# Minibinder variants against a Rhizobiaceae cytoskeletal protein

The target is a polymer-forming cytoskeletal protein from the Rhizobiaceae.

Target sequence: MVDLDIKIDGSIAFERDVRFFGTIAGTVTVRRGHSFELLGVVDHDLVVEPGAVAVVHGVVRGALINKGGDVFVSGVVGTVDDWNELKPTQSLSEAKSKMS

Starting design, an 87-residue minibinder: SNYEFDIEPAEERVELDGELVEGIRFDIEATDENGNVSDYIALHSEKKKKFRLYDEDGNTILTITFEYLDEEFFYIIIELILRHIAQ

This is the structural model for those sequences.
Amino acid sequence: MVDLDIKIDGSIAFERDVRFFGTIAGTVTVRRGHSFELLGVVDHDLVVEPGAVAVVHGVVRGALINKGGDVFVSGVVGTVDDWNELKPTQSLSEAKSKMS
Amino acid sequence: SNYEFDIEPAEERVELDGELVEGIRFDIEATDENGNVSDYIALHSEKKKKFRLYDEDGNTILTITFEYLDEEFFYIIIELILRHIAQ
């Protein structure tokens, strides 16, 4: 797990375990076999591949597109699109998930 | 993707945001699995707190800004740039 407090002006795919505190001005993809813990901001979409893990404590302004990974949300996301109904995106805090 | 990279760093003055500053220029040669070669330039300035990736026509492809940089972050940012090219 590597902690990143940076600003990325573009879209990126993480192929390592990341805990992210900064801002990404694009879309983030989390590849199979890796984890992404978001405490910062993703301005567009967060795409989670099958076999990936995402924990969203921060903000995803666009869509959280869960293609079949293990995804947990305590922060704020724009919309949720679960491709695998057997592995839906899970809320870690129901009070926060009602804000949108 | 199955890319090979050749990276040549040089400490020099670099132009970032219209200002010439002390930094590092990275000349990056990326060879794909078919032997096609693409050239990129990354500029880094600790003063500007930034890395910026350019294609060979000088178009900005990716900008990474940081509040502080240590040696660990430096190599992580290089890795992110290379993975972006190879995506």
């Amino acid at each position: 797990m590597v902690d990143l407090d940076i600003k990325i002006d573009g879209s990126i795919a993480f192929e390592r375990d990341v805990r992210f505190f900064g801002t990404i001005a694009g879309t983030v993809t989390v590849r199979r076999g890796h984890s992404f813990e978001l405490l910062g901001v993703v301005d567009h979409d967060l795409v989670v591949e099958p076999g990936a893990v995402a924990v969203v404590h921060g903000v995803v302004r666009g869509a959280l597109i869960n293609k079949g990974g293990d995804v947990f949300v305590s922060g704020v996301v724009g919309t949720v699109d679960d491709w695998n109904e057997l592995k839906p995106t899970q809320s870690l805090s129901e009070a926060k998930s009602k804000m949108s | 993707s199955n890319y090979e990279f050749d990276i040549e760093p040089a400490e020099e003055r670099v132009e970032l945001d219209g200002e010439l500053v002390e930094g590092i220029r990275f000349d990056i040669e990326a060879t794909d699995e078919n032997g096609n070669v693409s050239d990129y330039i990354a500029l880094h300035s600790e003063k500007k707190k930034k890395f910026r990736l350019y294609d060979e026509d000088g178009n900005t492809i990716l900008t990474i800004t940081f509040e502080y940089l240590d040696e660990e972050f430096f190599y992580i940012i290089i890795e992110l740039i290379l993975r972006h090219i190879a995506q």

The site lies mostly near the target's N terminus. Its strands carry the hydrophobic V2, L4, I8, I12, A13 and F14 along with K7, D9 and T29, while loops contribute I6, G10, S11, E15, R16 and R31.

All structures and effects on binding here are a prediction model's presumably sensible estimates, not measurements. Each candidate is made from the best design so far and compared with it. The starting design has no reliable placement on the target.

## The binder's helix and fifth strand

Candidate 1 makes the mutation E79K in the binder's helix, where the original contacts cannot be assigned. It underperforms in silico. The binder still lacks a dependable pose, so contacts cannot explain the cost of reversing this charge.

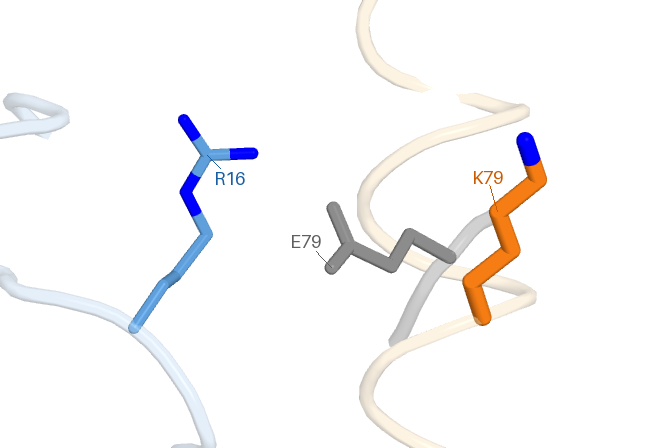
E79K is shown near target R16, with the old side chain in gray, the new one in orange and target residues in blue. Throughout, dashed lines are the polar contacts of just the one model drawn; some don't hold up in repeat predictions, and the text doesn't count them.

Candidate 2 carries R83N, one helical turn along, again with no known contacts for the old residue. The calculation strongly favors it, and it becomes the best design so far. The binder now has a defined pose, with N83 lightly brushing target A13 and E15. So faint a contact suggests that the gain comes from removing arginine, whose long, positive side chain may sit poorly near target R16.

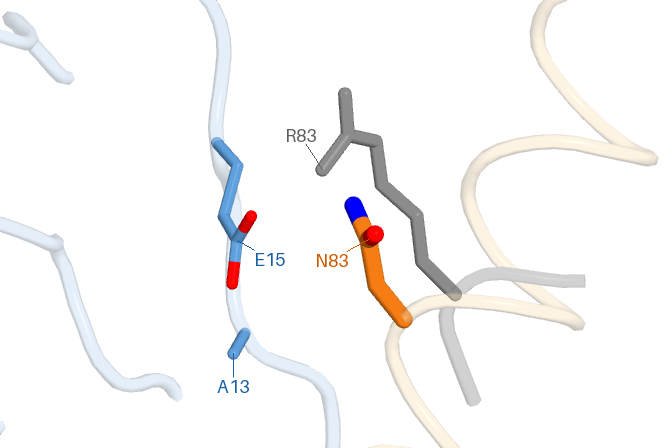
R83N is shown with target A13 and E15.

Candidate 3 introduces T63W in the binder's fifth strand, where T63 shares a backbone hydrogen bond with target D9. This is predicted to be severely damaging. The pose becomes uncertain. Although tryptophan has the same backbone groups, its bulky ring may keep the strands from pairing.

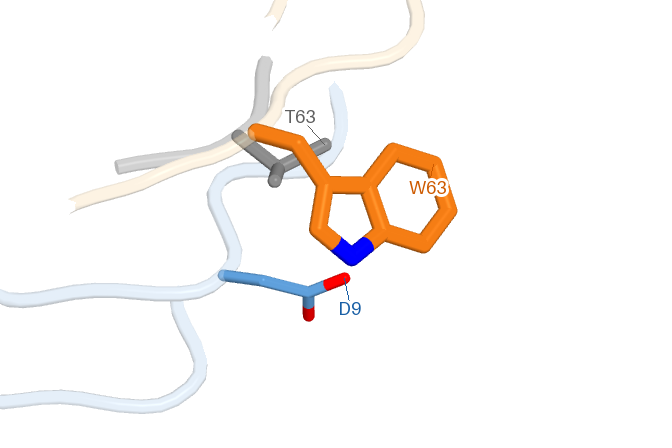
T63W is overlaid on the earlier design's pose beside target D9.

Candidate 4, E79H, replaces a glutamate that now lies against target R16 and forms a salt bridge with it. It is heavily disfavored by the calculation. No reliable placement remains, plausibly because the shorter, mostly neutral histidine cannot maintain the charge pair.

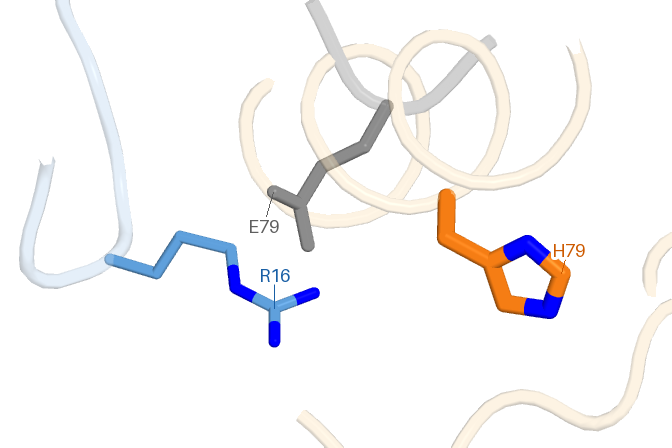
E79H is shown with target R16.

Candidate 5 combines T65S and N83H. Binder T65 makes a backbone hydrogen bond with target K7, and N83 grazes target A13 and E15. The pair underperforms in silico. S65 keeps the bond and H83 rests more fully against E15, so the contacts do not explain the decline, and neither mutation can be singled out.

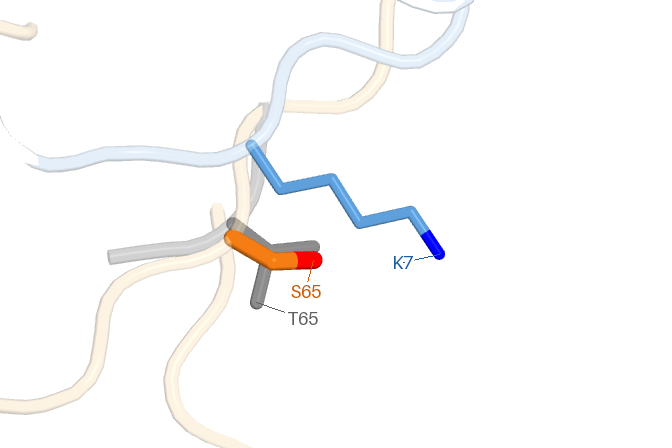
T65S is shown with target K7.

Candidate 6 makes the helix mutation L80S, at a leucine nestled against target I12 and F14. The change is predicted to be highly damaging. The binder loses its defined pose, probably because a small, polar serine leaves these hydrophobic side chains uncovered.

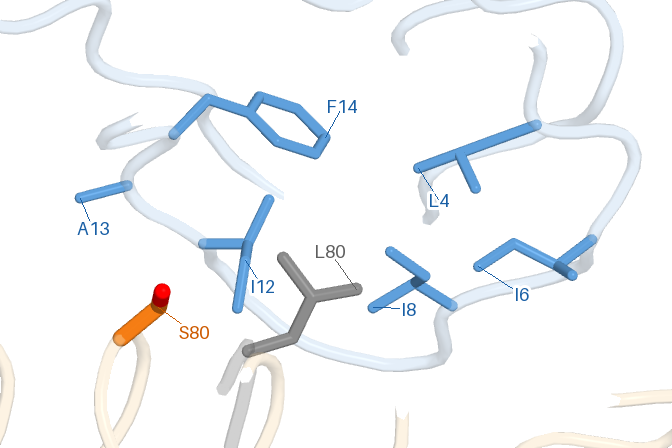
L80S is overlaid on the earlier design's pose among target L4, I6, I8, I12, A13 and F14.

## Around target G10 and the hydrophobic patch

Candidate 7 carries I61E, at a fifth-strand isoleucine with no consistent target contact. It outperforms the best design so far by a wide margin in silico, and I61E is carried forward with R83N. E61 only skims target D9 and G10, which does not account for the gain. One possibility is that a polar side chain suits this peripheral position better than a hydrophobic one.

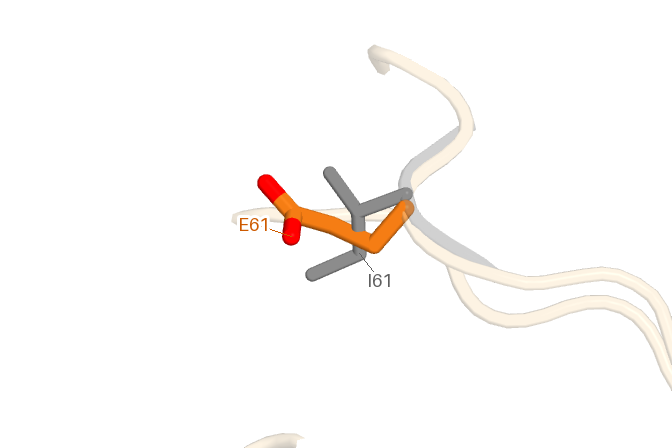
I61E is shown with no target residue close enough to be drawn.

Candidate 8, L80A, shortens the leucine that covers target I12 and F14. The calculation strongly disfavors it, and the binder's placement becomes unreliable. Since nonpolar alanine fares poorly just as serine does, the position appears to need bulk as well as hydrophobicity.

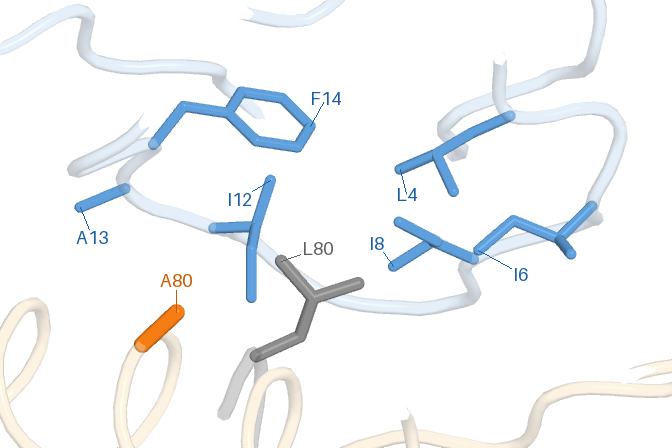
L80A is overlaid on the earlier design's pose among target L4, I6, I8, I12, A13 and F14.

Candidate 9 pairs L62Y with I64D. Binder L62 lies over target G10, and I64 against target I6. Together the mutations are predicted to be very damaging. No trustworthy pose emerges. Aspartate may bury a charge among hydrophobic residues, and tyrosine may crowd the G10 loop, but the two effects cannot be separated.

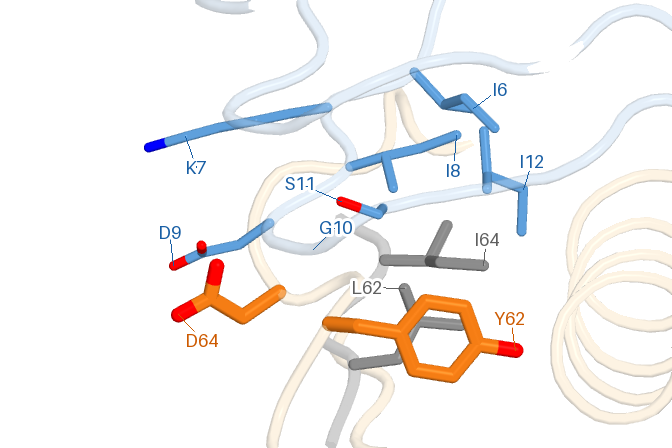
L62Y and I64D are overlaid on the earlier design's pose along target I6 through I12.

## The helix near target R16 and the strand near G10

Candidate 10 introduces I76W at a helix residue that meets target V2 and L4. It underperforms badly in silico. W76 keeps V2 but exchanges L4 for R16, the pose shifts, and binder Q87 loses its hydrogen bond to the backbone of target S11. The large ring seems to displace the helix, with effects several turns away.

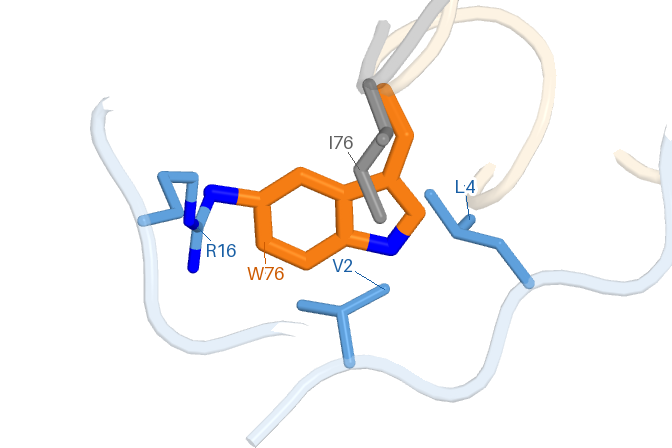
I76W is shown with target V2, L4 and R16.

Candidate 11 combines E61Q and N83D. In the best design so far, E61 skims target D9 and G10, and N83 sits against target E15. This combination is disfavored by the calculation. Q61 just reaches G10, and D83 forms a salt bridge with target R16. Binder L62 and F73 gain contacts with target I8 and I6, respectively, while binder Q87 loses its bond to target S11. That loss or the missing charge at position 61 may outweigh the additions, though neither mutation is isolated.

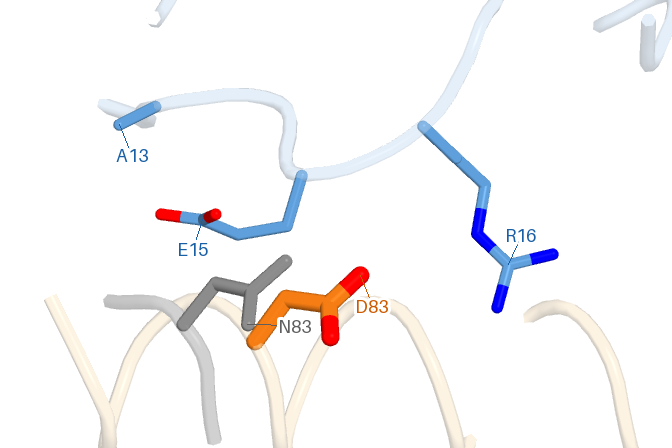
N83D is shown with target A13, E15 and R16.

Candidate 12 carries L62P and E79Q, altering both the leucine over target G10 and the salt-bridge partner of target R16. The result is predicted to be severely damaging. The binder no longer settles into a clear pose. Proline could distort the pairing strand, and glutamine removes the complementary charge, so either could contribute.

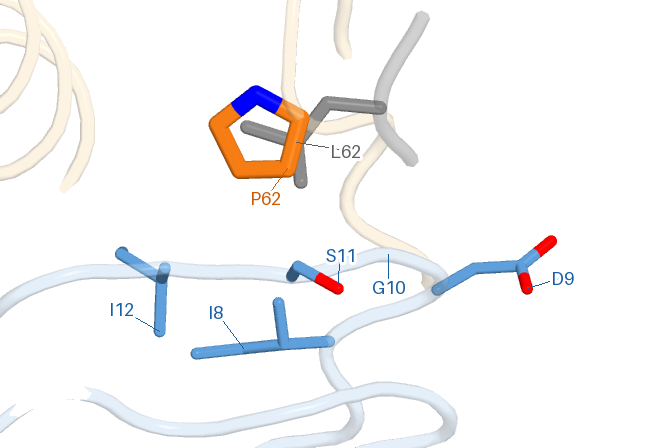
L62P is shown with target I8, D9, G10, S11 and I12.

Candidate 13 makes E79Q alone, at the glutamate paired with target R16. It underperforms in silico, though less sharply than the double mutant. Q79 holds no lasting target contact despite its similar size, which points to the charge as the useful feature, in keeping with the lysine and histidine results. The comparison also suggests that L62P adds damage of its own.

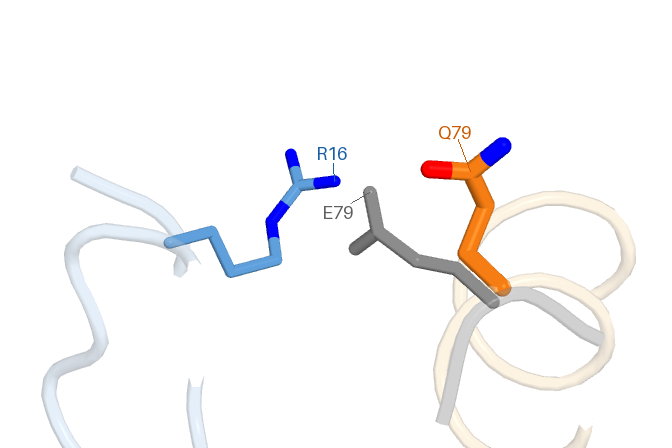
E79Q is shown with target R16.

Candidate 14 joins E61M with L62K, where E61 lightly meets target D9 and G10, and L62 covers G10. The calculation disfavors it strongly. Its position on the target is uncertain. Losing the glutamate and placing a lysine against the loop are both plausible causes.

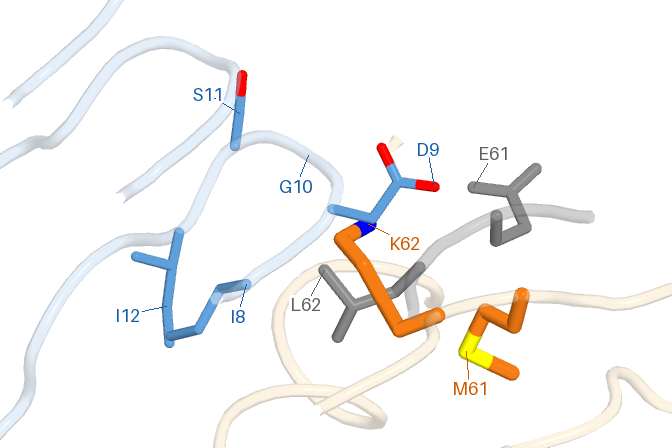
L62K and E61M are shown with target I8, D9, G10, S11 and I12.

## Around target I6

Candidate 15 combines T65S and F73L. Binder T65 pairs through its backbone with target K7, while F73, in the helix, makes only glancing contact with target V2, D3 and L4. The pair is predicted to be advantageous, and both mutations join the best design so far. S65 preserves the backbone bond, and L73 settles against target I6. A better fit of the smaller leucine is a reasonable inference, but neither mutation is tested alone.

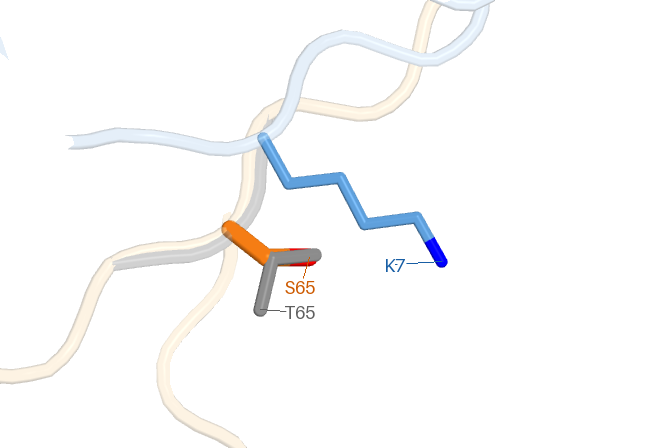
T65S is shown beside target K7.

Candidate 16, F66Y, adds a hydroxyl to a fifth-strand ring that grazes target I6. It is predicted to be tolerated, with essentially no change, and is not carried forward. Y66 makes the same light contact, so the hydroxyl probably has little role at the interface.

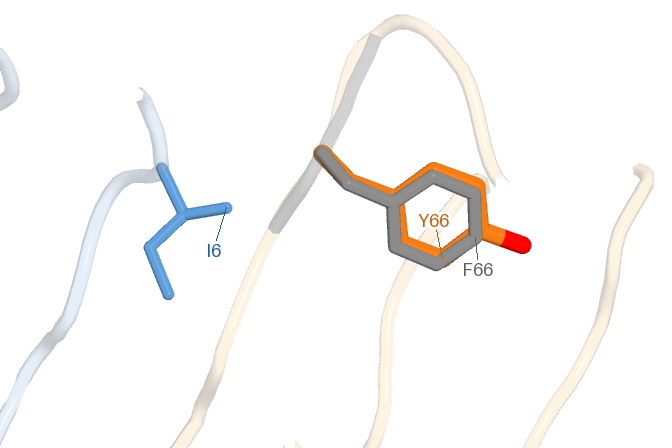
F66Y is shown with target I6.

Candidate 17 makes L73V, trimming the leucine that rests against target I6. It performs about equally in silico, and L73 stays. V73 only brushes target L4 and I6, suggesting that close packing at this position is not essential.

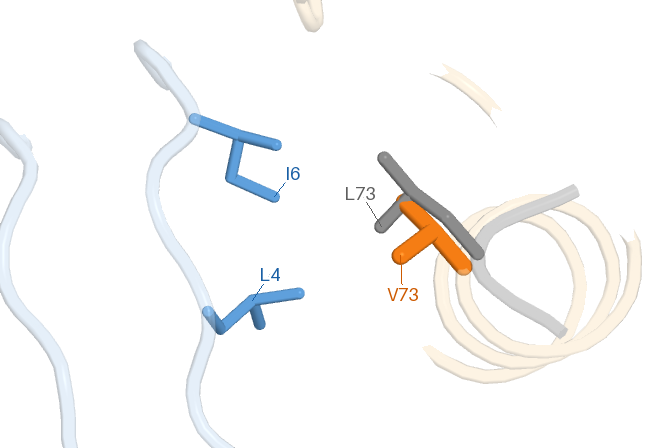
L73V is shown with target L4 and I6.

## The N-terminal regions of binder and target

Candidate 18 carries N2G in a binder loop and I7V in the binder's first strand, neither position having a persistent target contact. The calculation is indifferent to the pair, which is not retained. The new residues also make no steady contact, the likely reason that so little changes.

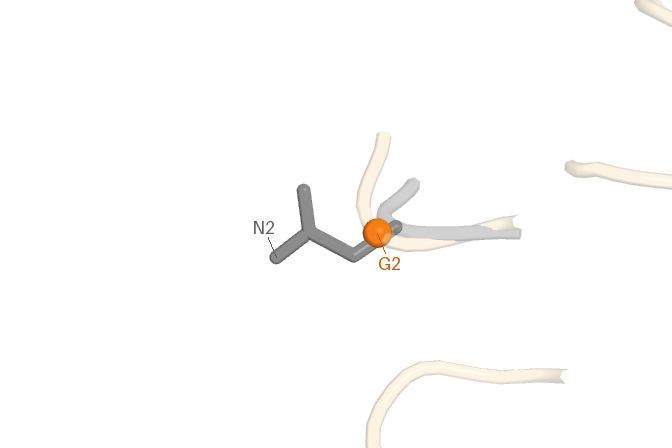
N2G is shown with no target residue near enough to be drawn.

Candidate 19 introduces I76Y at the isoleucine lying against target V2 and L4. It is disfavored by the calculation. Y76 keeps both contacts and reaches target R16, but binder Q87 loses its hydrogen bond to target S11. Tryptophan costs the same bond, so a large aromatic ring here appears to disturb the seating of the helix.

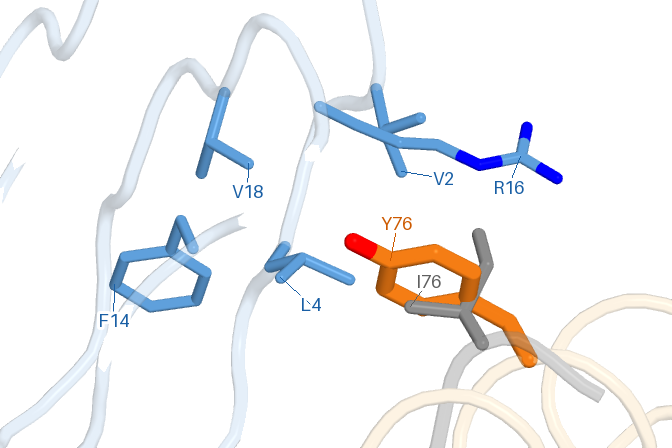
I76Y is shown with target V2, L4, F14, R16 and V18.

## The whole interface

The best design overall is candidate 15, which carries I61E, T65S, F73L and R83N and far outperforms the starting design in silico.

Final sequence: SNYEFDIEPAEERVELDGELVEGIRFDIEATDENGNVSDYIALHSEKKKKFRLYDEDGNTELTISFEYLDEELFYIIIELILNHIAQ

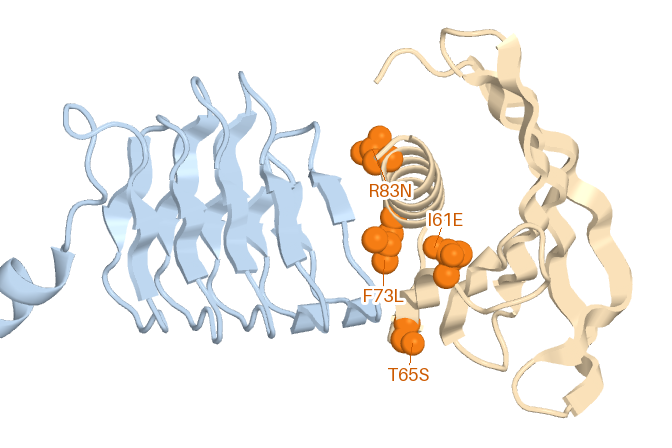
The final complex is shown with the target in pale blue, the binder in pale orange and the side chains that differ from the start as orange spheres.

The predictions favor a binder that pairs a strand with the target and lays a helix over the neighboring hydrophobic patch. In the strand, T63 and S65 form backbone hydrogen bonds with target D9 and K7, while L62 covers target G10 and I64 meets target I6 and I8. Small side chains at 63 and 65 and aliphatic ones at 62 and 64 fit this arrangement. Tryptophan at 63 is disfavored, as is every candidate altering 62 or 64, although those all carry two mutations.

In the helix, the calculation prefers isoleucine at 76 against target V2 and L4, a full-sized leucine at 80 against target I12 and F14, and a negative charge at 79 opposite target R16. Leucine and valine serve about equally at 73. Near the binder's C terminus, H84 and Q87 hydrogen-bond to the backbone of target S11, and Q87 also contacts target A13, though neither position is varied.

At the rim, the predictions favor glutamate over isoleucine at binder position 61 and compact, neutral asparagine over arginine at 83, with large gains despite light contacts. Within the interface, they argue against shrinking L80, neutralizing or reversing E79, and placing a large aromatic ring at 76, even when it reaches an additional target residue.